User: The target is the SAM domain of human ephrin type-A receptor 2: VPFRTVSEWLESIKMQQYTEHFMAAGYTAIEKVVQMTNDDIKRIGVRLPGHQKRIAYSLLGLKDQ
The starting design is an antibody Fv: VH: QVELVQSGAEVKKPGESLKISCKGSGYIFSNHAIGWVRQAPGKGLEWMGEILPELDFIEYSPSFQGQVTISADKSISTAYLQWSSLKASDTAMYYCARMHPKYLAMDYWGQGTLVTVSS VL: DIALTQPASVSGSPGQSITISCTGTSSGVLSLKYLSWYQQHPGKAPKLMIYEVSKRASGVSNRFSGSKSGNTASLTISGLQAEDEADYYCSSVDEEKFSTVFGGGTKLTVL
How does it sit on the target?

Model: The structures and binding effects described here are computed estimates, untested by experiment. Numbering is sequential along each chain; binder residues carry VH or VL, and all others belong to the target.

The Fv covers a mostly helical surface. In CDR-H2, VH Glu50 and VH Glu59 form salt bridges with Lys53, VH Glu54 pairs with Lys63, and VH Leu55 lies against Thr37 and Ala56. In CDR-L3, VL Glu95 pairs with Arg54. VH Ala33, VH Leu52, VH Leu104 and VL Phe98 surround Tyr57.

User: Explain what VH S30Y + VH E50Q + VH D56T does to binding.

Model: It leaves predicted binding about unchanged, so the start remains the parent sequence, the baseline for further changes. VH Gln50 still hydrogen-bonds to Tyr57 but, being uncharged, loses the Lys53 salt bridge. The bridge to Lys63 also disappears. VH Tyr30 finds no steady partner, and VH Thr56 only grazes Asn38.

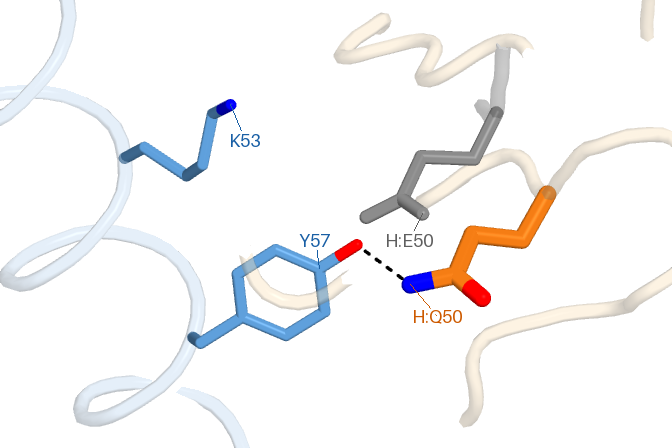
VH E50Q is shown with the old side chain gray, the new one orange, and target Lys53 and Tyr57 blue. The close-ups each come from a single predicted structure, whose polar contacts are dashed; the text goes by what most predictions agree on, which may be fewer bonds.

User: Verdict on VH L55F + VH F57M + VL K97Y?

Model: Strongly beneficial in the predictions, and this becomes the parent sequence. VH Phe55 keeps the leucine's contacts and adds Asn38, Leu59 and Leu60, with a backbone hydrogen bond to Asn38. Flexible VH Met57 stays on Lys53 and trades Asn38 for Gln52 and Ala56. VL Tyr97 remains peripheral. Fuller nonpolar packing by CDR-H2 is a plausible cause, though no change is tested alone.

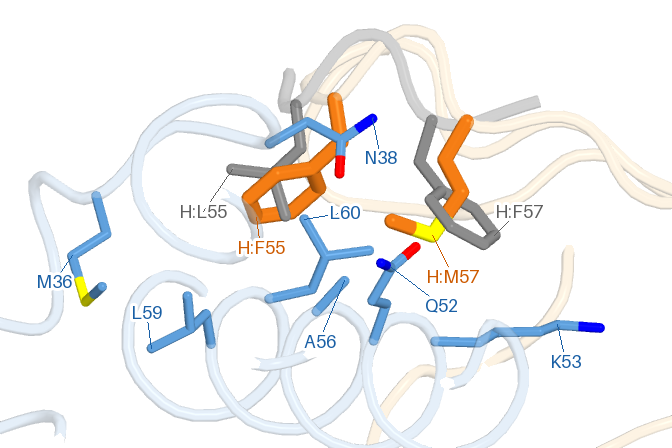
VH L55F and VH F57M appear with target residues including Asn38, Lys53, Ala56, Leu59 and Leu60.

User: Rate VH M57Y + VH M99V + VL E95W: helps, hurts, or neutral?

Model: It hurts predicted binding badly. VH Tyr57 holds Lys53 but gives up Gln52 and Ala56, while VH Val99 still meets target Tyr57. VL Trp95 lies against Lys14 and Arg54 but cannot replace the glutamate's salt bridge, and VH Glu59 loses its bridge to Lys53. Lost packing and lost charge pairing may both contribute.

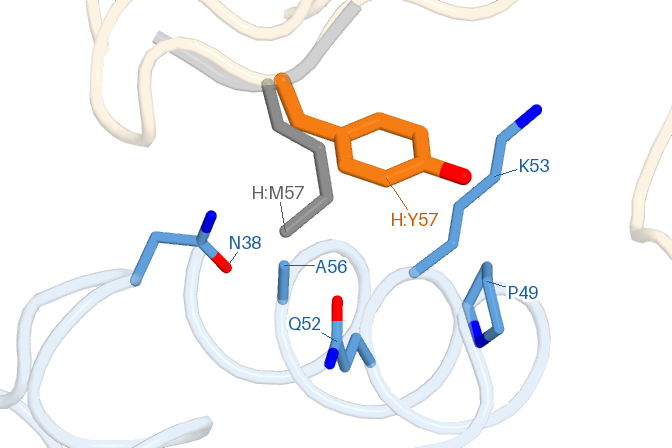
VH M57Y is drawn with target Asn38, Pro49, Gln52, Lys53 and Ala56.

User: Does VH N31Y + VH K102R + VL L30E make this a weaker binder?

Model: No, modeled binding is about the same, and the parent sequence stays. VH Tyr31 settles against Lys63, and VH Arg102 adds a hydrogen bond to the Gly61 backbone and a salt bridge to Asp64. VL Glu30 pairs with Lys14 and Arg54, where leucine had no steady contact. However, VL Glu95 loses its bonds to Arg54, so one acid may simply displace the other.

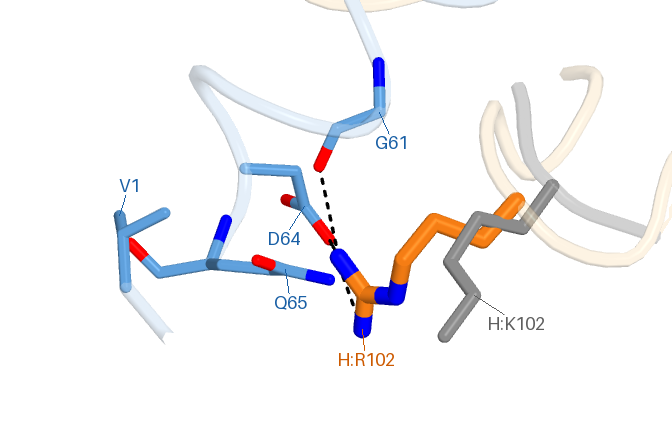
VH K102R appears with target Val1, Gly61, Asp64 and Gln65.

User: Could VH A33G + VH L52I boost binding?

Model: Yes, it is predicted to, and both changes join the parent sequence. VH Gly33 only brushes Tyr57, where alanine packed against it. VH Ile52 keeps Tyr57 but lets go of Ala56 and Leu60. These reduced contacts do not explain the gain.

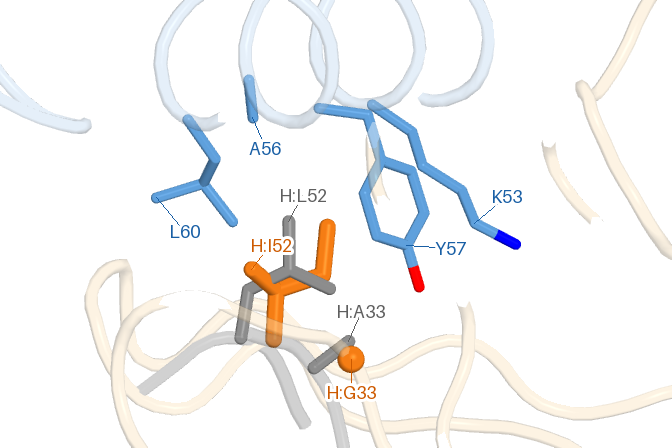
VH L52I and VH A33G are shown with target Lys53, Ala56, Tyr57 and Leu60.

User: Give a verdict on VH P101M + VL E95W: tighter, looser, or the same?

Model: Much looser, by prediction. VH Met101 adds Tyr57 and Asp64 to the proline's contacts with Leu60 and Gly61. But VL Trp95 forfeits the salt bridges that glutamate now makes to both Lys14 and Arg54, plus a backbone hydrogen bond, and VL Phe98 comes off Tyr57. The extra packing apparently cannot cover those losses.

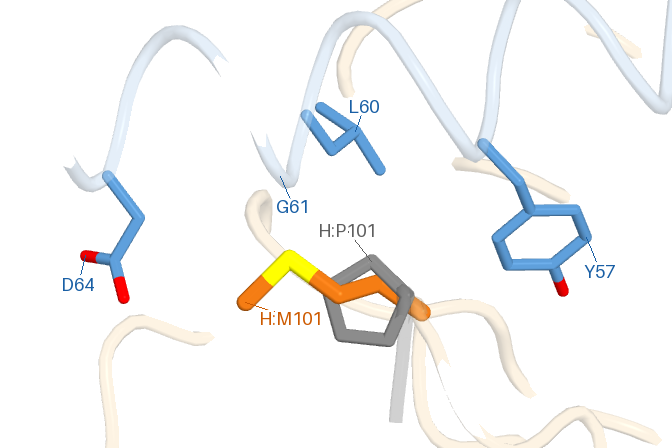
VH P101M is drawn with target Tyr57, Leu60, Gly61 and Asp64.

User: What does VH G33F + VH I52K + VH E59K do to binding?

Model: It greatly impairs predicted binding, and the Fv adopts a different pose. VH Phe33 presses against Lys53 and Tyr57, VH Lys52 leaves Tyr57 and sits near the like-charged Arg54, and VH Lys59 cannot pair with Lys53 as glutamate did. Added positive charge probably suits this basic patch poorly, and the bulky ring may also force a rearrangement.

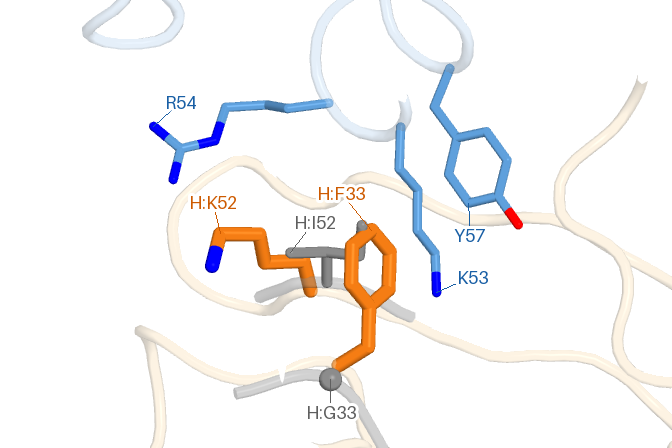
VH I52K and VH G33F appear with target Lys53, Arg54 and Tyr57, the old binder laid onto the new pose.

User: Verdict on VH E50W + VH E54D?

Model: Severely detrimental in the models. VH Trp50 has no steady contact, losing the Lys53 salt bridge and the Tyr57 hydrogen bond, and the shorter VH Asp54 no longer pairs with Lys63. The pose shifts, and VH Phe55 loses part of its grip. Since an earlier design tolerates glutamine at VH position 50, bulk or the loss of Tyr57 seems a likelier problem there than charge.

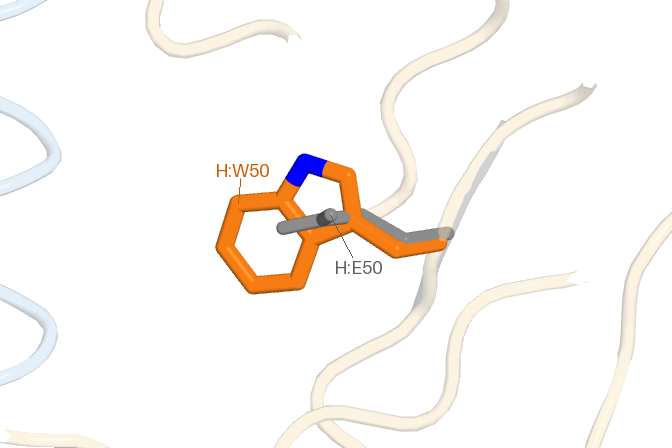
VH E50W is shown with the old binder laid onto the new pose and no target residue near enough to draw.

User: Does VH M99Y + VL K33L + VL F98D help, hurt, or neither?

Model: It hurts greatly, as computed. VL Asp98 gains a salt bridge to Arg54 but surrenders the ring's packing against Lys53, Arg54 and Tyr57. VH Tyr99 stays on Tyr57, and VL Leu33 loses a faint touch on Ser12. Despite its basic neighbors, VL position 98 may need a nonpolar side chain to lie along their hydrocarbon stems.

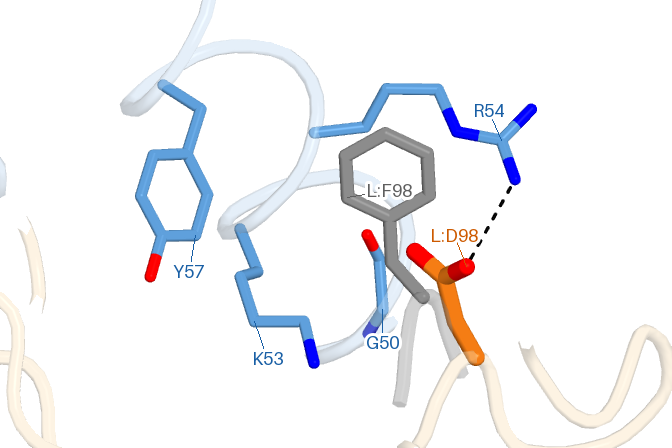
VL F98D is drawn with target Gly50, Lys53, Arg54 and Tyr57.

User: Does VH P101Q + VL Y97Q + VL F98W weaken the binder?

Model: Yes, it is predicted to be slightly weaker. VH Gln101 keeps Leu60 and hydrogen-bonds to the Gly61 backbone, while VL Gln97 stays marginal. The larger VL Trp98 retains Arg54 but lies against Lys14 and Met15 instead of Lys53 and Tyr57. Elsewhere VH Ile52 gains packing and VH Phe55 loses some, suggesting a mildly unfavorable trade.

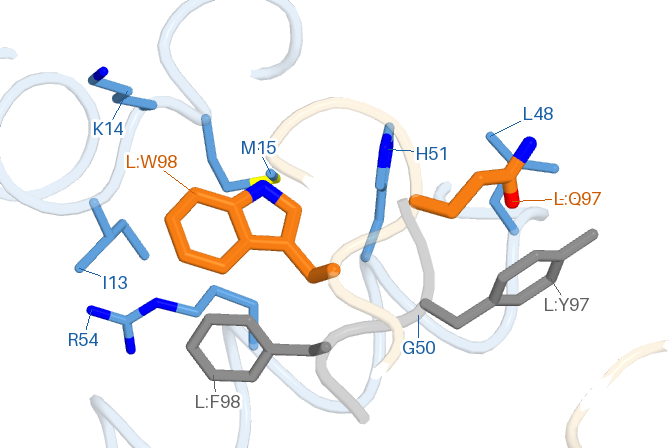
VL F98W and VL Y97Q appear with target residues including Lys14, Met15, Gly50 and Arg54.

User: Could VH P101L + VL Y97Q strengthen binding?

Model: No, binding is expected to stay level, and the parent sequence is kept. VH Leu101 holds Leu60 but not Gly61, and VL Gln97 just skims Gly50. That glutamine is also in the previous design, so the slight loss there more likely involves the other changes.

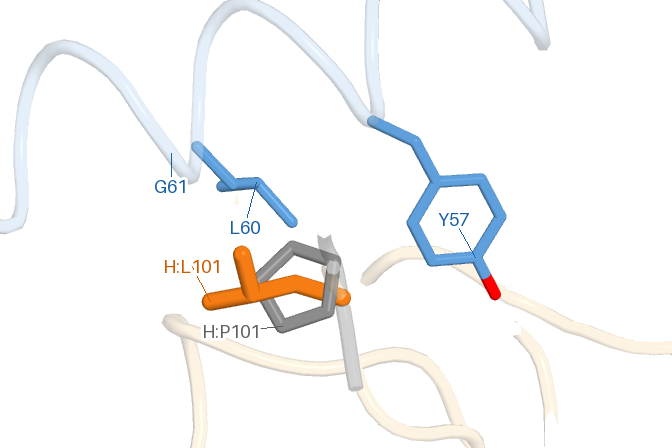
VH P101L is shown with target Tyr57, Leu60 and Gly61.

User: Tighter, looser, or the same with VH N31G + VH I52V + VL E95Y?

Model: Looser, in the predictions. VH Gly31 remains at the fringe, and VH Val52 keeps Tyr57. VL Tyr95 rests against Lys14 with neither of the glutamate's salt bridges, and VL Phe98 loses packing against Lys53 and Tyr57. The missing acid is a plausible contributor.

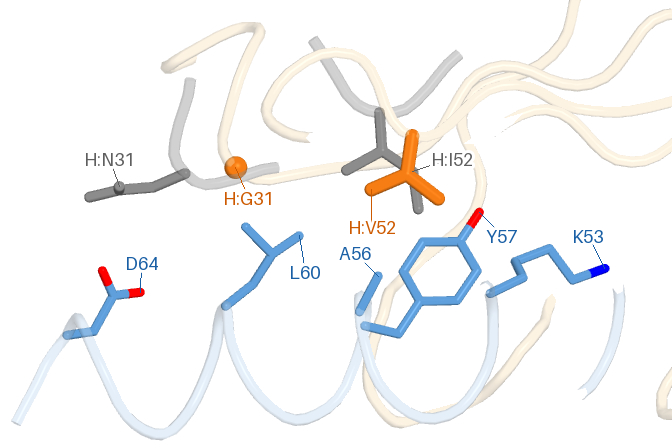
VH I52V and VH N31G are drawn with target Lys53, Ala56, Tyr57, Leu60 and Asp64.

User: Explain the effect of VH E54F + VL E95Y.

Model: It impairs modeled binding. VH Phe54 lies against Leu60 and Lys63, and VL Tyr95 keeps a backbone hydrogen bond to Arg54, but the salt bridges to Lys63, Lys14 and Arg54 are gone. Aromatic contact seems a poor substitute for charge pairing at one or both sites.

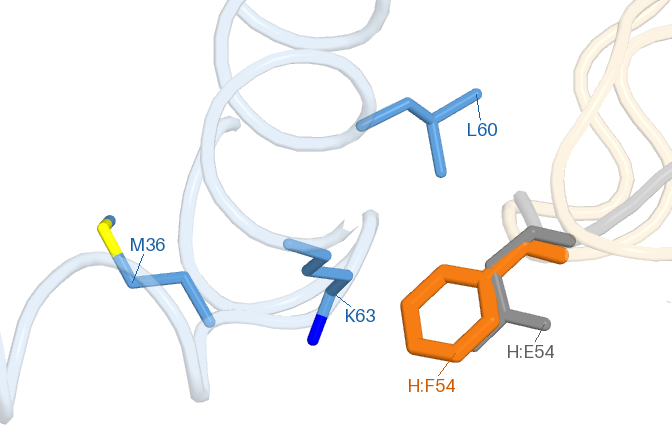
VH E54F appears with target Met36, Leu60 and Lys63.

User: Your verdict on VH S30W + VL S99W?

Model: Detrimental, by prediction. Like the serines they replace, VH Trp30 hardly reaches Leu60 and VL Trp99 hardly reaches Lys53. VH Glu59 now lies against Lys53 without a salt bridge, so the added bulk may disturb a neighboring interaction while offering little itself.

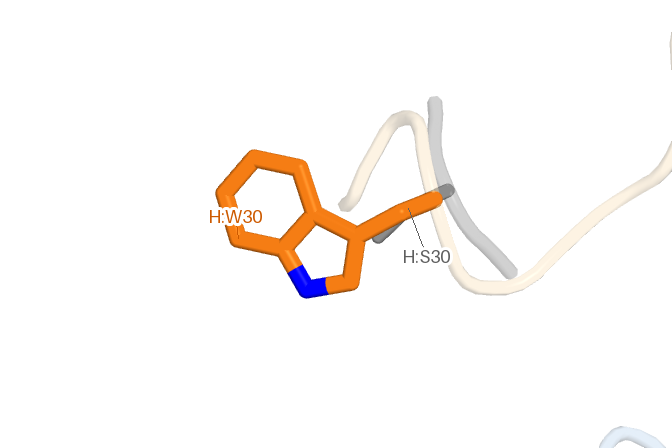
VH S30W is shown with no target residue close enough to draw.

User: How would you rate VH S30T + VH H32Y + VL Y97K?

Model: It helps slightly in the models and becomes the parent sequence. VH Thr30 and VH Tyr32 graze Leu60, and VL Lys97, a return to the starting residue, grazes Gly50 and Lys53. Their predecessors do the same, so the contacts leave this small gain unexplained.

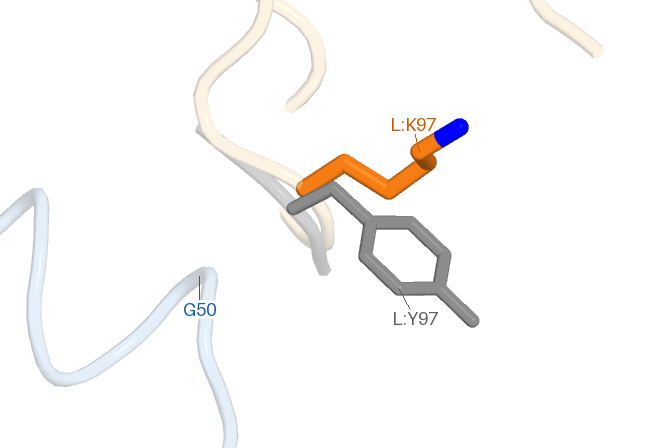
VL Y97K is drawn with target Gly50.

User: Does VH M99I + VH K102I + VL F98M make binding weaker?

Model: No, predicted binding is essentially unchanged, and the parent sequence stands. VH Ile99 keeps Tyr57, and VH Ile102, like the lysine, has no steady partner. VL Met98 trades Tyr57 for Gly50 but preserves the packing along Lys53 and Arg54 and the backbone hydrogen bond, which suggests a ring is not essential there.

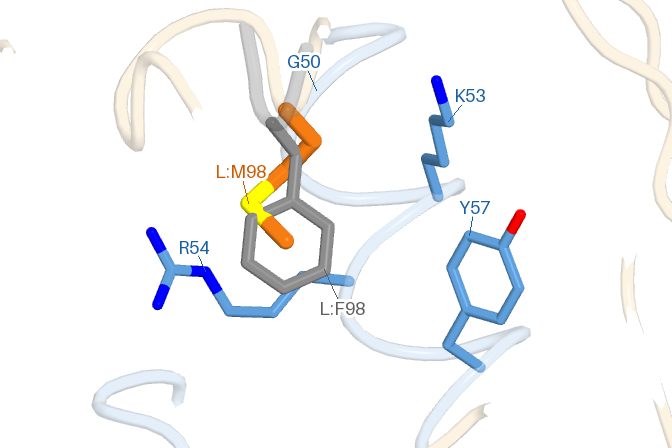
VL F98M appears with target Gly50, Lys53, Arg54 and Tyr57.

User: Which design is best overall?

Model: It carries VH S30T + VH H32Y + VH A33G + VH L52I + VH L55F + VH F57M, with VL as at the start. It is predicted to bind far better than the starting design, with a confidently modeled interface.
Its sequence is: VH: QVELVQSGAEVKKPGESLKISCKGSGYIFTNYGIGWVRQAPGKGLEWMGEIIPEFDMIEYSPSFQGQVTISADKSISTAYLQWSSLKASDTAMYYCARMHPKYLAMDYWGQGTLVTVSS VL: DIALTQPASVSGSPGQSITISCTGTSSGVLSLKYLSWYQQHPGKAPKLMIYEVSKRASGVSNRFSGSKSGNTASLTISGLQAEDEADYYCSSVDEEKFSTVFGGGTKLTVL

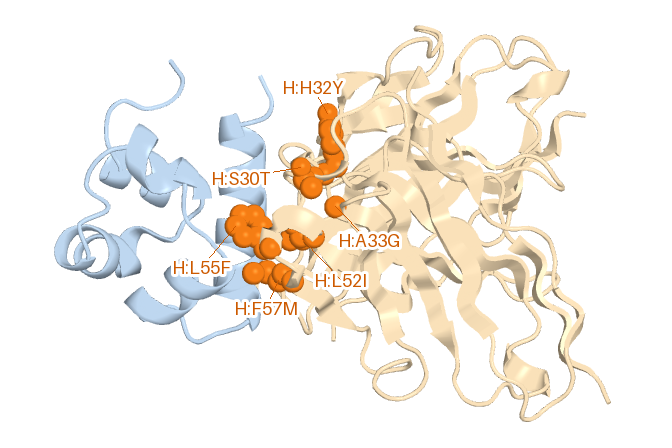
The whole final complex shows the target in pale blue, the binder in pale orange, and side chains that differ from the start as orange spheres.

User: What does this target want from a binder?

Model: The predictions favor nonpolar packing bordered by acids. Phenylalanine at VH 55 spreads from Thr37 and Ile41 to Leu60, alongside methionine at VH 57. Around target Tyr57, they favor glycine at VH 33 together with isoleucine at VH 52, with nonpolar residues at VH 99, 101 and 104. VL 98 suits phenylalanine or methionine along Lys53 and Arg54.

Glutamates at VH 50 and 59 meet Lys53, one at VH 54 meets Lys63, and one at VL 95 meets Lys14 and Arg54. Every design that replaces VL Glu95 or breaks the VH Glu59 bridge fares worse, though always with several changes at once, whereas the bridges from VH 50 and 54 appear more dispensable.

The predictions argue against aromatics at VL 95, tryptophan at VH 50, aspartate at VL 98, positive charge at VH 52 and 59, and bulk at the rim that finds nothing to hold.